# A nanobody interface on UPF0235 protein A2341_25755

An arginine sits one residue from the C-terminus of the bacterial UPF0235 protein A2341_25755, in a loop that trails from a leucine-rich helix. This tail, the helix, nearby strands and the N-terminus formed the site for a 126-residue nanobody. All structures and outcomes here come from computed predictions, and no affinity was measured.

Target sequence: MPAWLHPQGDVLLADVLVSTRASRTRIMGVHDGRLKVQVAAPPVDGQANKALIRFLAETLDVPRAQLEIVGGHANRRKTVRLISVTIQKVLLRLSPHRP

Starting nanobody: QVQLVESGGGLVQAGGSLRLSCAASGNIFDIHIVGWYRQTPGSQRELVATILLMRSSSAGNTNYVDSVKGRFTISGDNAKNTVYLQMSSLKPEDTAVYYCNLFDFDLEMLGRYSYWGQGTQVTVSS

Structure prediction before any mutation:
């Protein structure tokens, strides 16, 4: 199991580290056991949170309603709940293909 | 580097059974996904079944396309680094070259690697 991904009952919890003021939104890798995501959003937590959820939903190819920040709303260290998303889909969609 | 070798294909009459094997060699991380795909001439490879494997536990989640549900079973044997596709109630439309694919996940560097076998022919006669 990835250090940043935790099954909890019928859902998955993803531990994320967010950085703001980026030129584009993308996954940067794993840092201190968290999935590091830079977001193209100002350091206003509401906007960064929306950018993070939009990006994760698009990358996972799921509706935004299946994703919810459940911890760290005002903190760069966030926890995102993934509803009806399999571990297989998370691994395939969030792990960049290496040649 | 990971190498995959499929085996177990052949000619079988409709209603019969075959077991395909996909043996992996080389260095594999803890978490990987093995899939069976099949291809007929002039078409793209289509997914048949997948299994999520973790070296520290028993075989994980499986997934099947609708056309094989109830007839095919994917399973893994971590001790042998081998994944099986048990095919039963075979139909002529199951005729194809069957390929195994392995996605290996580097969880520290956040990357996935993809490996393919050479394929094994399955022919189902009516």
């Amino acid at each position: 199991m990835p250090a940043w991904l935790h099954p909890q009952g019928d859902v998955l919890l993803a531990d994320v580290l967010v950085s703001t003021r980026a030129s584009r939104t993308r996954i940067m890798g794993v840092h201190d056991g968290r999935l590091k995501v830079q977001v193209a959003a100002p350091p206003v937590d509401g906007q960064a949170n929306k950018a993070l959820i939009r990006f994760l939903a698009e990358t996972l190819d799921v509706p935004r309603a299946q994703l919810e920040i459940v911890g760290g709303h005002a903190n760069r260290r966030k926890t995102v709940r993934l509803i009806s998303v399999t571990i297989q889909k998370v691994l395939l969609r969030l792990s960049p293909h290496r040649p | 580097q990971v190498q995959l070798v499929e085996s177990g294909g052949g000619l079988v009459q409709a209603g019969g059974s075959l077991r395909l094997s996909c043996a992996a060699s080389g260095n594999i991380f803890d978490i990987h996904i093995v899939g069976w795909y099949r291809q007929t001439p002039g078409s793209q490879r289509e997914l048949v079944a997948t299994i999520l494997l973790m070296r520290s536990s028993s075989a994980g989640n499986t997934n099947y396309v609708d056309s094989v549900k109830g007839r095919f079973t994917i399973s893994g044997d971590n001790a042998k680094n081998t994944v099986y596709l048990q095919m039963s109630s075979l139909k002529p439309e199951d005729t194809a070259v069957y390929y195994c694919n392995l996605f290996d996940f580097d969880l520290e560097m956040l990357g996935r690697y993809s490996y393919w076998g050479q394929g094994t022919q399955v022919t189902v006669s009516s």

Residues are numbered sequentially along each chain, without an antibody numbering scheme. Every edit was made in the nanobody, on the best design so far.

## The helix face and the chain ends

The first variant combined L52Y in CDR2 with L107F in CDR3, where the leucines had rested against target I87 and P2, respectively. With the starting design as the baseline, the pair sharply lowered predicted affinity. No reliable pose emerged. The larger rings may have crowded the interface, but either edit could have been responsible.

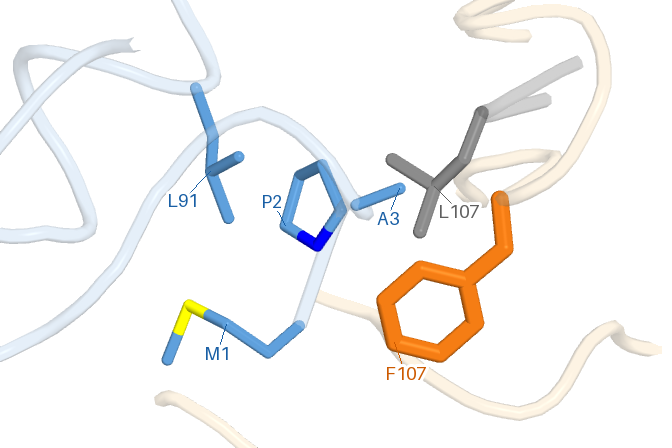
L107F near target M1, P2, A3 and L91, with the old side chain gray, the new one orange and target residues blue. Throughout, dashed lines are the polar contacts of just the one model drawn; some don't hold up in repeat predictions, and the text doesn't count them.

Y113D replaced a CDR3 tyrosine that lay against target R98. This variant was predicted to be a much weaker binder than the best design so far, and its placement was uncertain. Although aspartate complements arginine in charge, it is short and lacks the broad aromatic face that probably supported the arginine side chain.

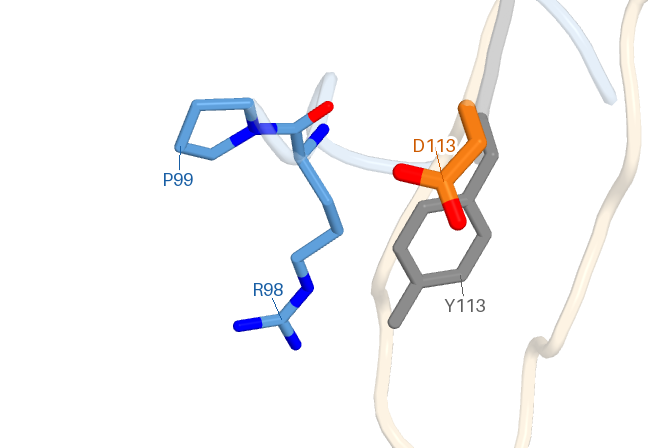
Y113D, laid onto the earlier design's pose, beside target R98 and P99.

I33T altered a CDR1 isoleucine that touched target Q88 and L92 on the helix. Under I33T, predicted binding was far worse, with no dependable model of the complex. Threonine keeps the branched shape but is smaller and carries a hydroxyl, which likely made it a poor partner for the target leucine.

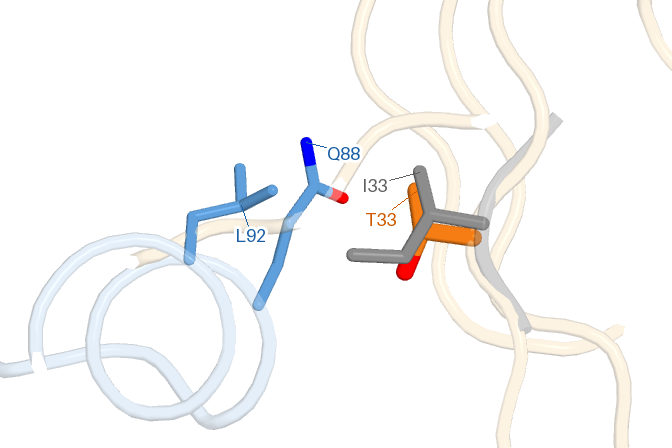
I33T, superimposed on the earlier design's pose, with target Q88 and L92.

T50N and F105T were tested together. T50 in CDR2 only grazed target Q88, whereas F105 in CDR3 covered target L91, L92 and S95. Relative to the best design so far, the edits greatly reduced predicted affinity and left the pose unresolved. Loss of the ring over the leucines was a plausible cause, though T50N could have contributed.

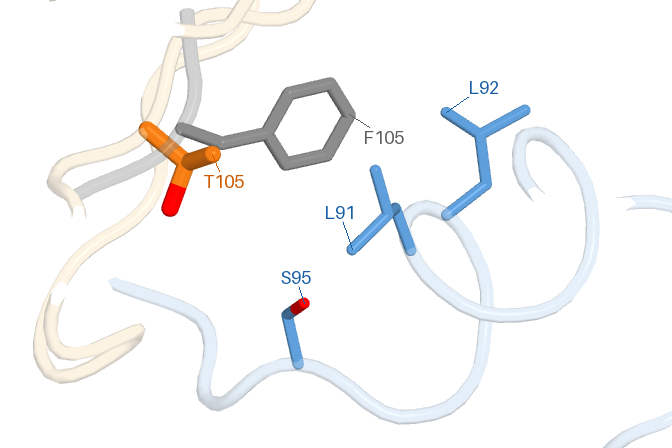
F105T beside target L91, L92 and S95.

F105I changed the same helix-covering phenylalanine alone. The variant was modelled as a far weaker binder and could not be placed with confidence. Because isoleucine is also nonpolar, this suggested that the helix face needed the reach or flat shape of the ring as well as its hydrophobicity.

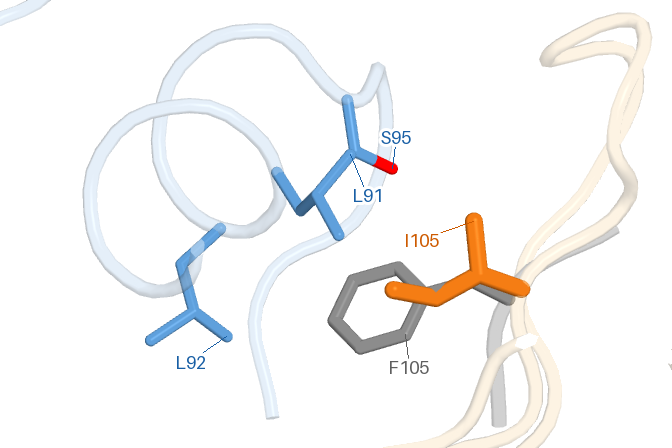
F105I against target L91, L92 and S95.

## CDR3 along the C-terminal tail

R112L replaced a CDR3 arginine that lay along target S95 and H97 while its backbone hydrogen-bonded to the backbones of target P96 and R98. Under R112L, computed binding was much worse, and no credible pose was found. Leucine can make the same backbone bonds, so its shorter, branched side chain may have fitted poorly beside the tail.

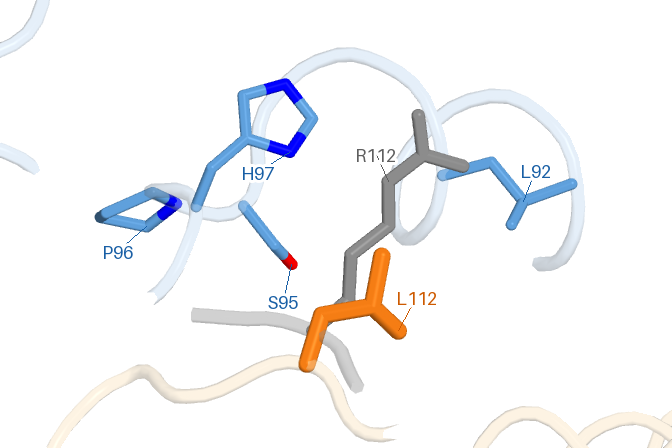
R112L with target L92, S95, P96 and H97.

The next variant paired L53N with M109T. L53 in CDR2 had no persistent target contact, and M109 in CDR3 made a backbone hydrogen bond to target R98. Against the same baseline, the pair lowered predicted affinity steeply, leaving the binding geometry uncertain. Threonine's branching might have disturbed the CDR3 backbone, but the contacts did not explain the result or separate the edits.

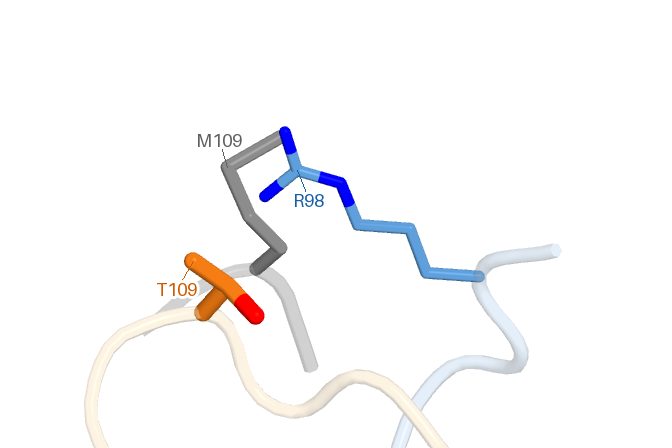
M109T next to target R98.

R112E reversed the charge of the arginine lying along target S95 and H97. This variant was predicted to bind far more weakly than the best design so far and gave no trustworthy pose. A carboxylate may have been unwelcome near the end of the target helix, where backbone carbonyl oxygens carry partial negative charge.

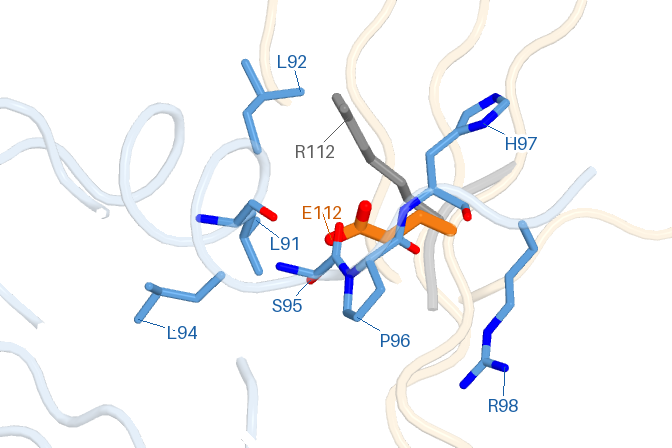
R112E, laid onto the earlier design's pose, among target L92, S95, P96, H97 and R98.

I33L and R112F together changed the nanobody's contact with target Q88 and L92 and its contact with the tail. Under these edits, predicted binding was worse, and the complex was again poorly defined. Both new side chains are hydrophobic, so a mismatch of shape was possible at either position.

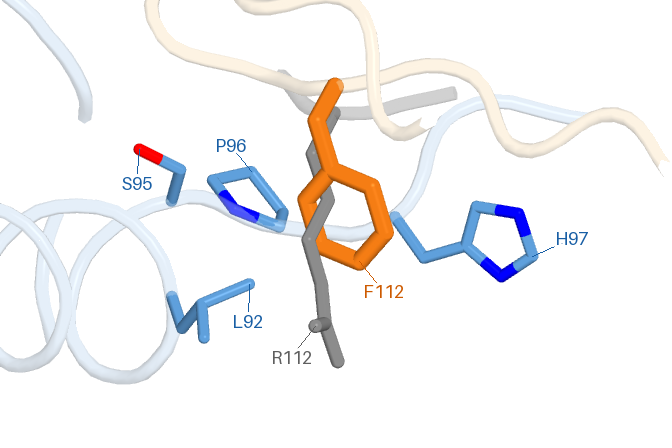
R112F beside target L92, S95, P96 and H97.

R112D put a short acidic residue in place of the tail-contacting arginine. Compared with the best design so far, it markedly lowered predicted affinity, and no reliable pose was obtained. Aspartate probably combined the drawback of glutamate's charge with too little length to lie along target S95 and H97.

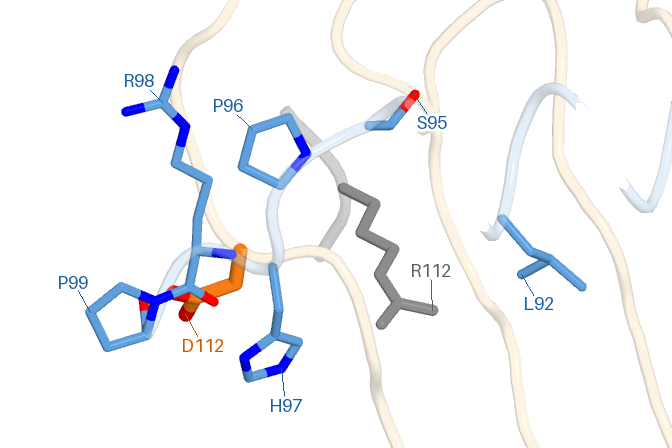
R112D, superimposed on the earlier design's pose, with target L92, S95, P96, H97 and R98.

## Between the strands and the tail

F103L and L110F exchanged residue types at two CDR3 positions. F103 had pressed on target L92. L110 had touched target G29, V30, L35, S95 and P96, with a backbone hydrogen bond to target R98. The variant was predicted to be a stronger binder and became the best design so far. F110 kept the leucine's contacts and also reached target I27 and L94, while L103 only brushed target L92. Fuller coverage of this nonpolar patch was the likely benefit, although this variant alone could not assign credit.

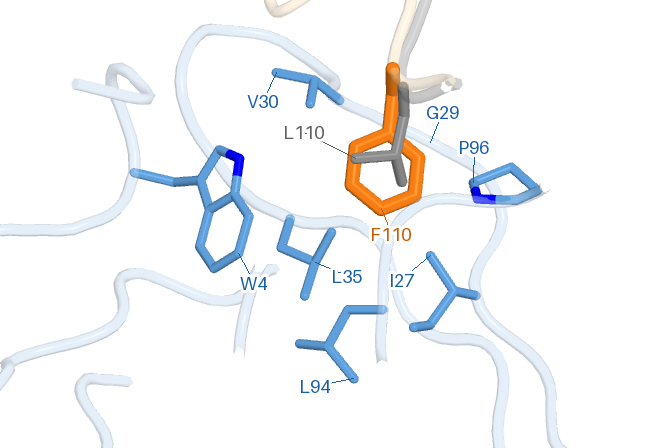
L110F among target W4, I27, G29, V30, L35, L94 and P96.

In this new background, R112G removed a side chain that touched target S95 and H97 and now also hydrogen-bonded to the backbone of target L92. Under R112G, predicted binding was far worse, with no settled pose. Glycine offers no side-chain packing, and its flexibility may have loosened the backbone pairing with the tail.

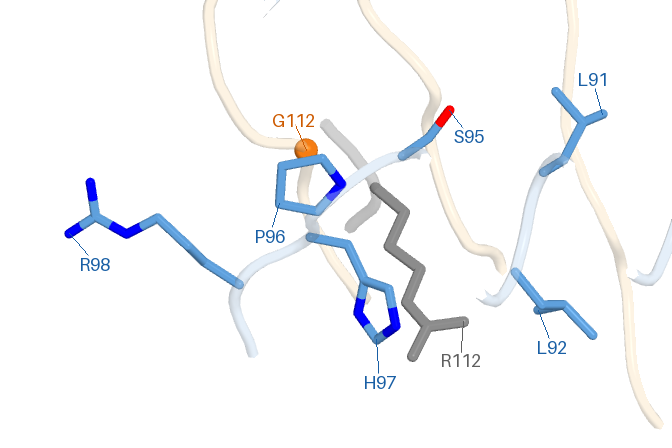
R112G near target L91, L92, S95, P96, H97 and R98.

T50Y enlarged the residue that skimmed target Q88, and the accompanying F110Q replaced the ring between the target's strands and tail. With the best design so far as the baseline, the pair greatly lowered predicted affinity, and placement was unreliable. A polar amide would be expected to suit target I27, V30 and L35 poorly, though crowding by the tyrosine could not be excluded.

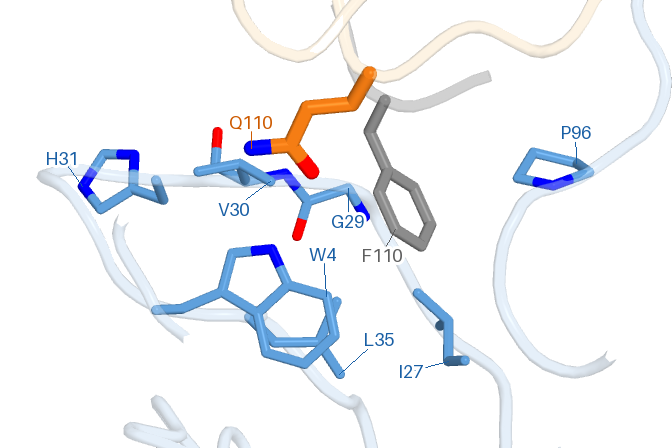
F110Q, laid onto the earlier design's pose, with target I27, G29, V30, L35 and P96.

F110L restored the original leucine at that patch, while G111E added a side chain where the nanobody had only lightly touched target S95, P96 and R98. This variant was computed to be a weaker binder than the best design so far. E111 packed against target R98 and formed a salt bridge with it. L110 touched target W4, G29, V30 and L35 but lacked the ring's contacts with target I27, L94, S95 and P96 and the backbone bond to R98.

Elsewhere, nanobody D30 gained a hydrogen bond to the backbone of target M1, nanobody L52 met target I87, and nanobody L107 lost contact with target M1. The salt bridge apparently did not offset the smaller side chain at 110, the loss of glycine's flexibility, or both.

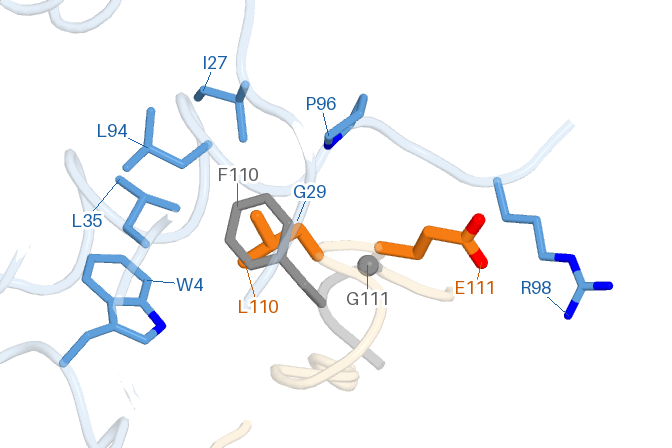
F110L and G111E with target W4, I27, G29, L35, L94, P96 and R98.

## Around the end of the helix

R112M replaced the arginine that bonded to the backbone of target L92 and lay along target S95 and H97. Under R112M, predicted binding was better, and the edit was carried forward. M112 retained the backbone pairing with target P96 and R98 and the packing on H97, but lost the bond to L92 and the S95 contact. The contacts therefore did not explain the gain. Methionine shares arginine's long, flexible, unbranched stem, which may have mattered more than positive charge.

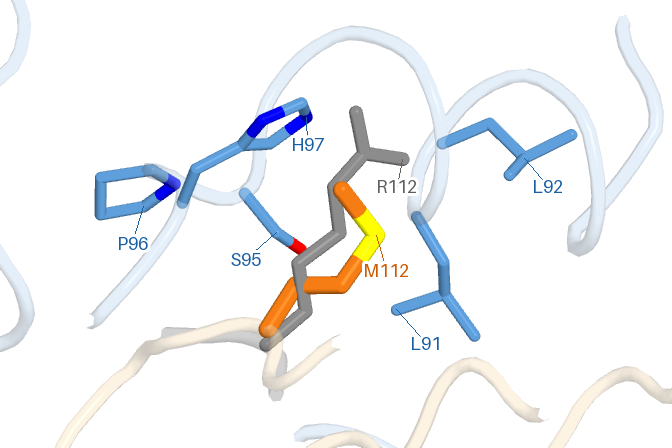
R112M beside target L91, L92, S95, P96 and H97.

L103F returned phenylalanine to a position where leucine scarcely reached target L92. Relative to the best design so far, it raised predicted affinity and was retained. F103 and F105 of the nanobody now both packed on target L92. Nanobody L52 gained contact with target Q88 and framework residue N61 made a backbone hydrogen bond to it, while F110 lost target L94. The ring probably seated the helix more firmly, which also implied that the earlier gain had come from L110F despite F103L.

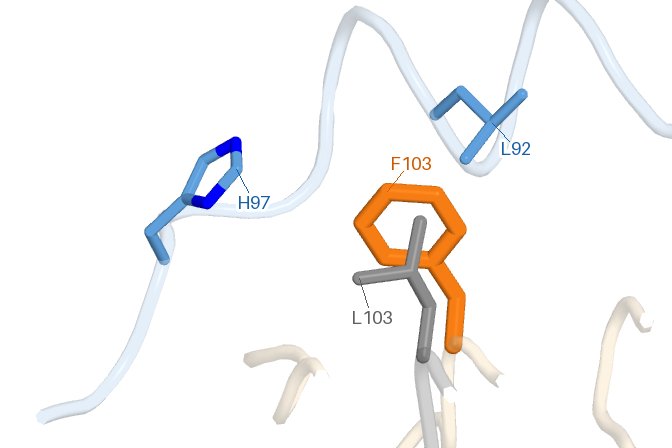
L103F with target L92 and H97.

F110S and G111L changed the ring covering the target's strands and the adjacent glycine that skimmed its tail. The variant was predicted to be a much weaker binder than the best design so far, and no convincing pose was found. Serine likely left the nonpolar patch uncovered, and leucine may have strained the loop, but their effects were not separated.

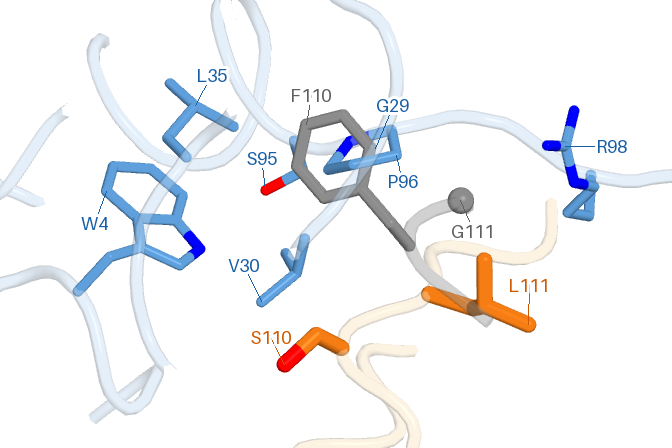
F110S and G111L near target W4, G29, V30, L35, S95, P96 and R98.

I33N placed an amide where isoleucine met target Q88 and L92. Under I33N, predicted binding was far worse, and the pose was indeterminate. As with threonine, a polar group seemed a poor substitute for hydrocarbon against the helix, even with a glutamine nearby.

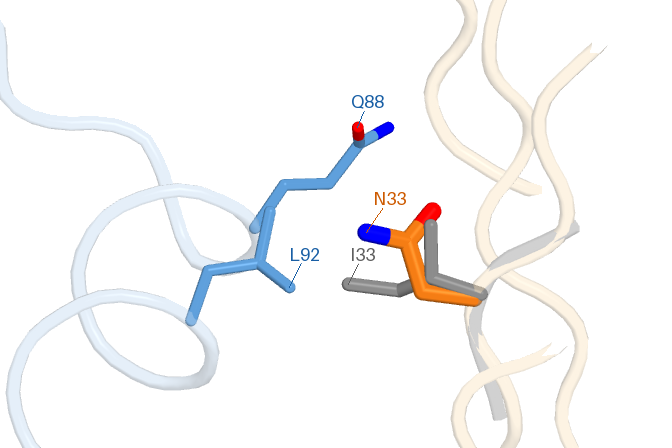
I33N, superimposed on the earlier design's pose, beside target Q88 and L92.

## The whole interface

The best design overall differed from the start only by L110F and R112M, since position 103 had reverted. It was predicted to bind far better than the starting nanobody, with moderate confidence in the modelled interface. In this model, nanobody M112 also packed on target L92 and S95, and nanobody T50 hydrogen-bonded to target Q88.

Final nanobody: QVQLVESGGGLVQAGGSLRLSCAASGNIFDIHIVGWYRQTPGSQRELVATILLMRSSSAGNTNYVDSVKGRFTISGDNAKNTVYLQMSSLKPEDTAVYYCNLFDFDLEMFGMYSYWGQGTQVTVSS

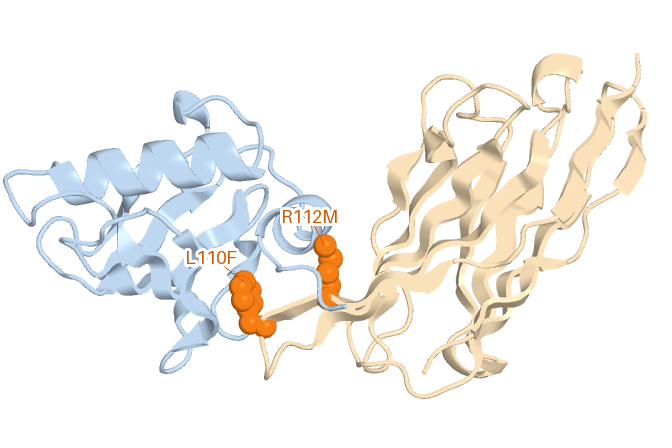
The final complex, with the target pale blue, the nanobody pale orange and side chains that differ from the start as orange spheres.

At the target helix, around Q88, L91 and L92, the predictions favored well-fitted nonpolar side chains: isoleucine at nanobody position 33 and phenylalanines at 103 and 105. At the patch formed by target I27, G29, V30, L35 and P96, they favored phenylalanine at 110. Along the target tail, they favored backbone pairing with P96 and R98, a long unbranched side chain at 112, preferably methionine, and tyrosine at 113 against R98. Glycine at 111 was retained but never tested by a single edit.

The predictions argued against polar residues at 33, smaller replacements for the aromatic rings, and leucine, glycine or acids at 112. Acidic residues near target R98 brought no predicted benefit in any variant, even the one that formed a salt bridge.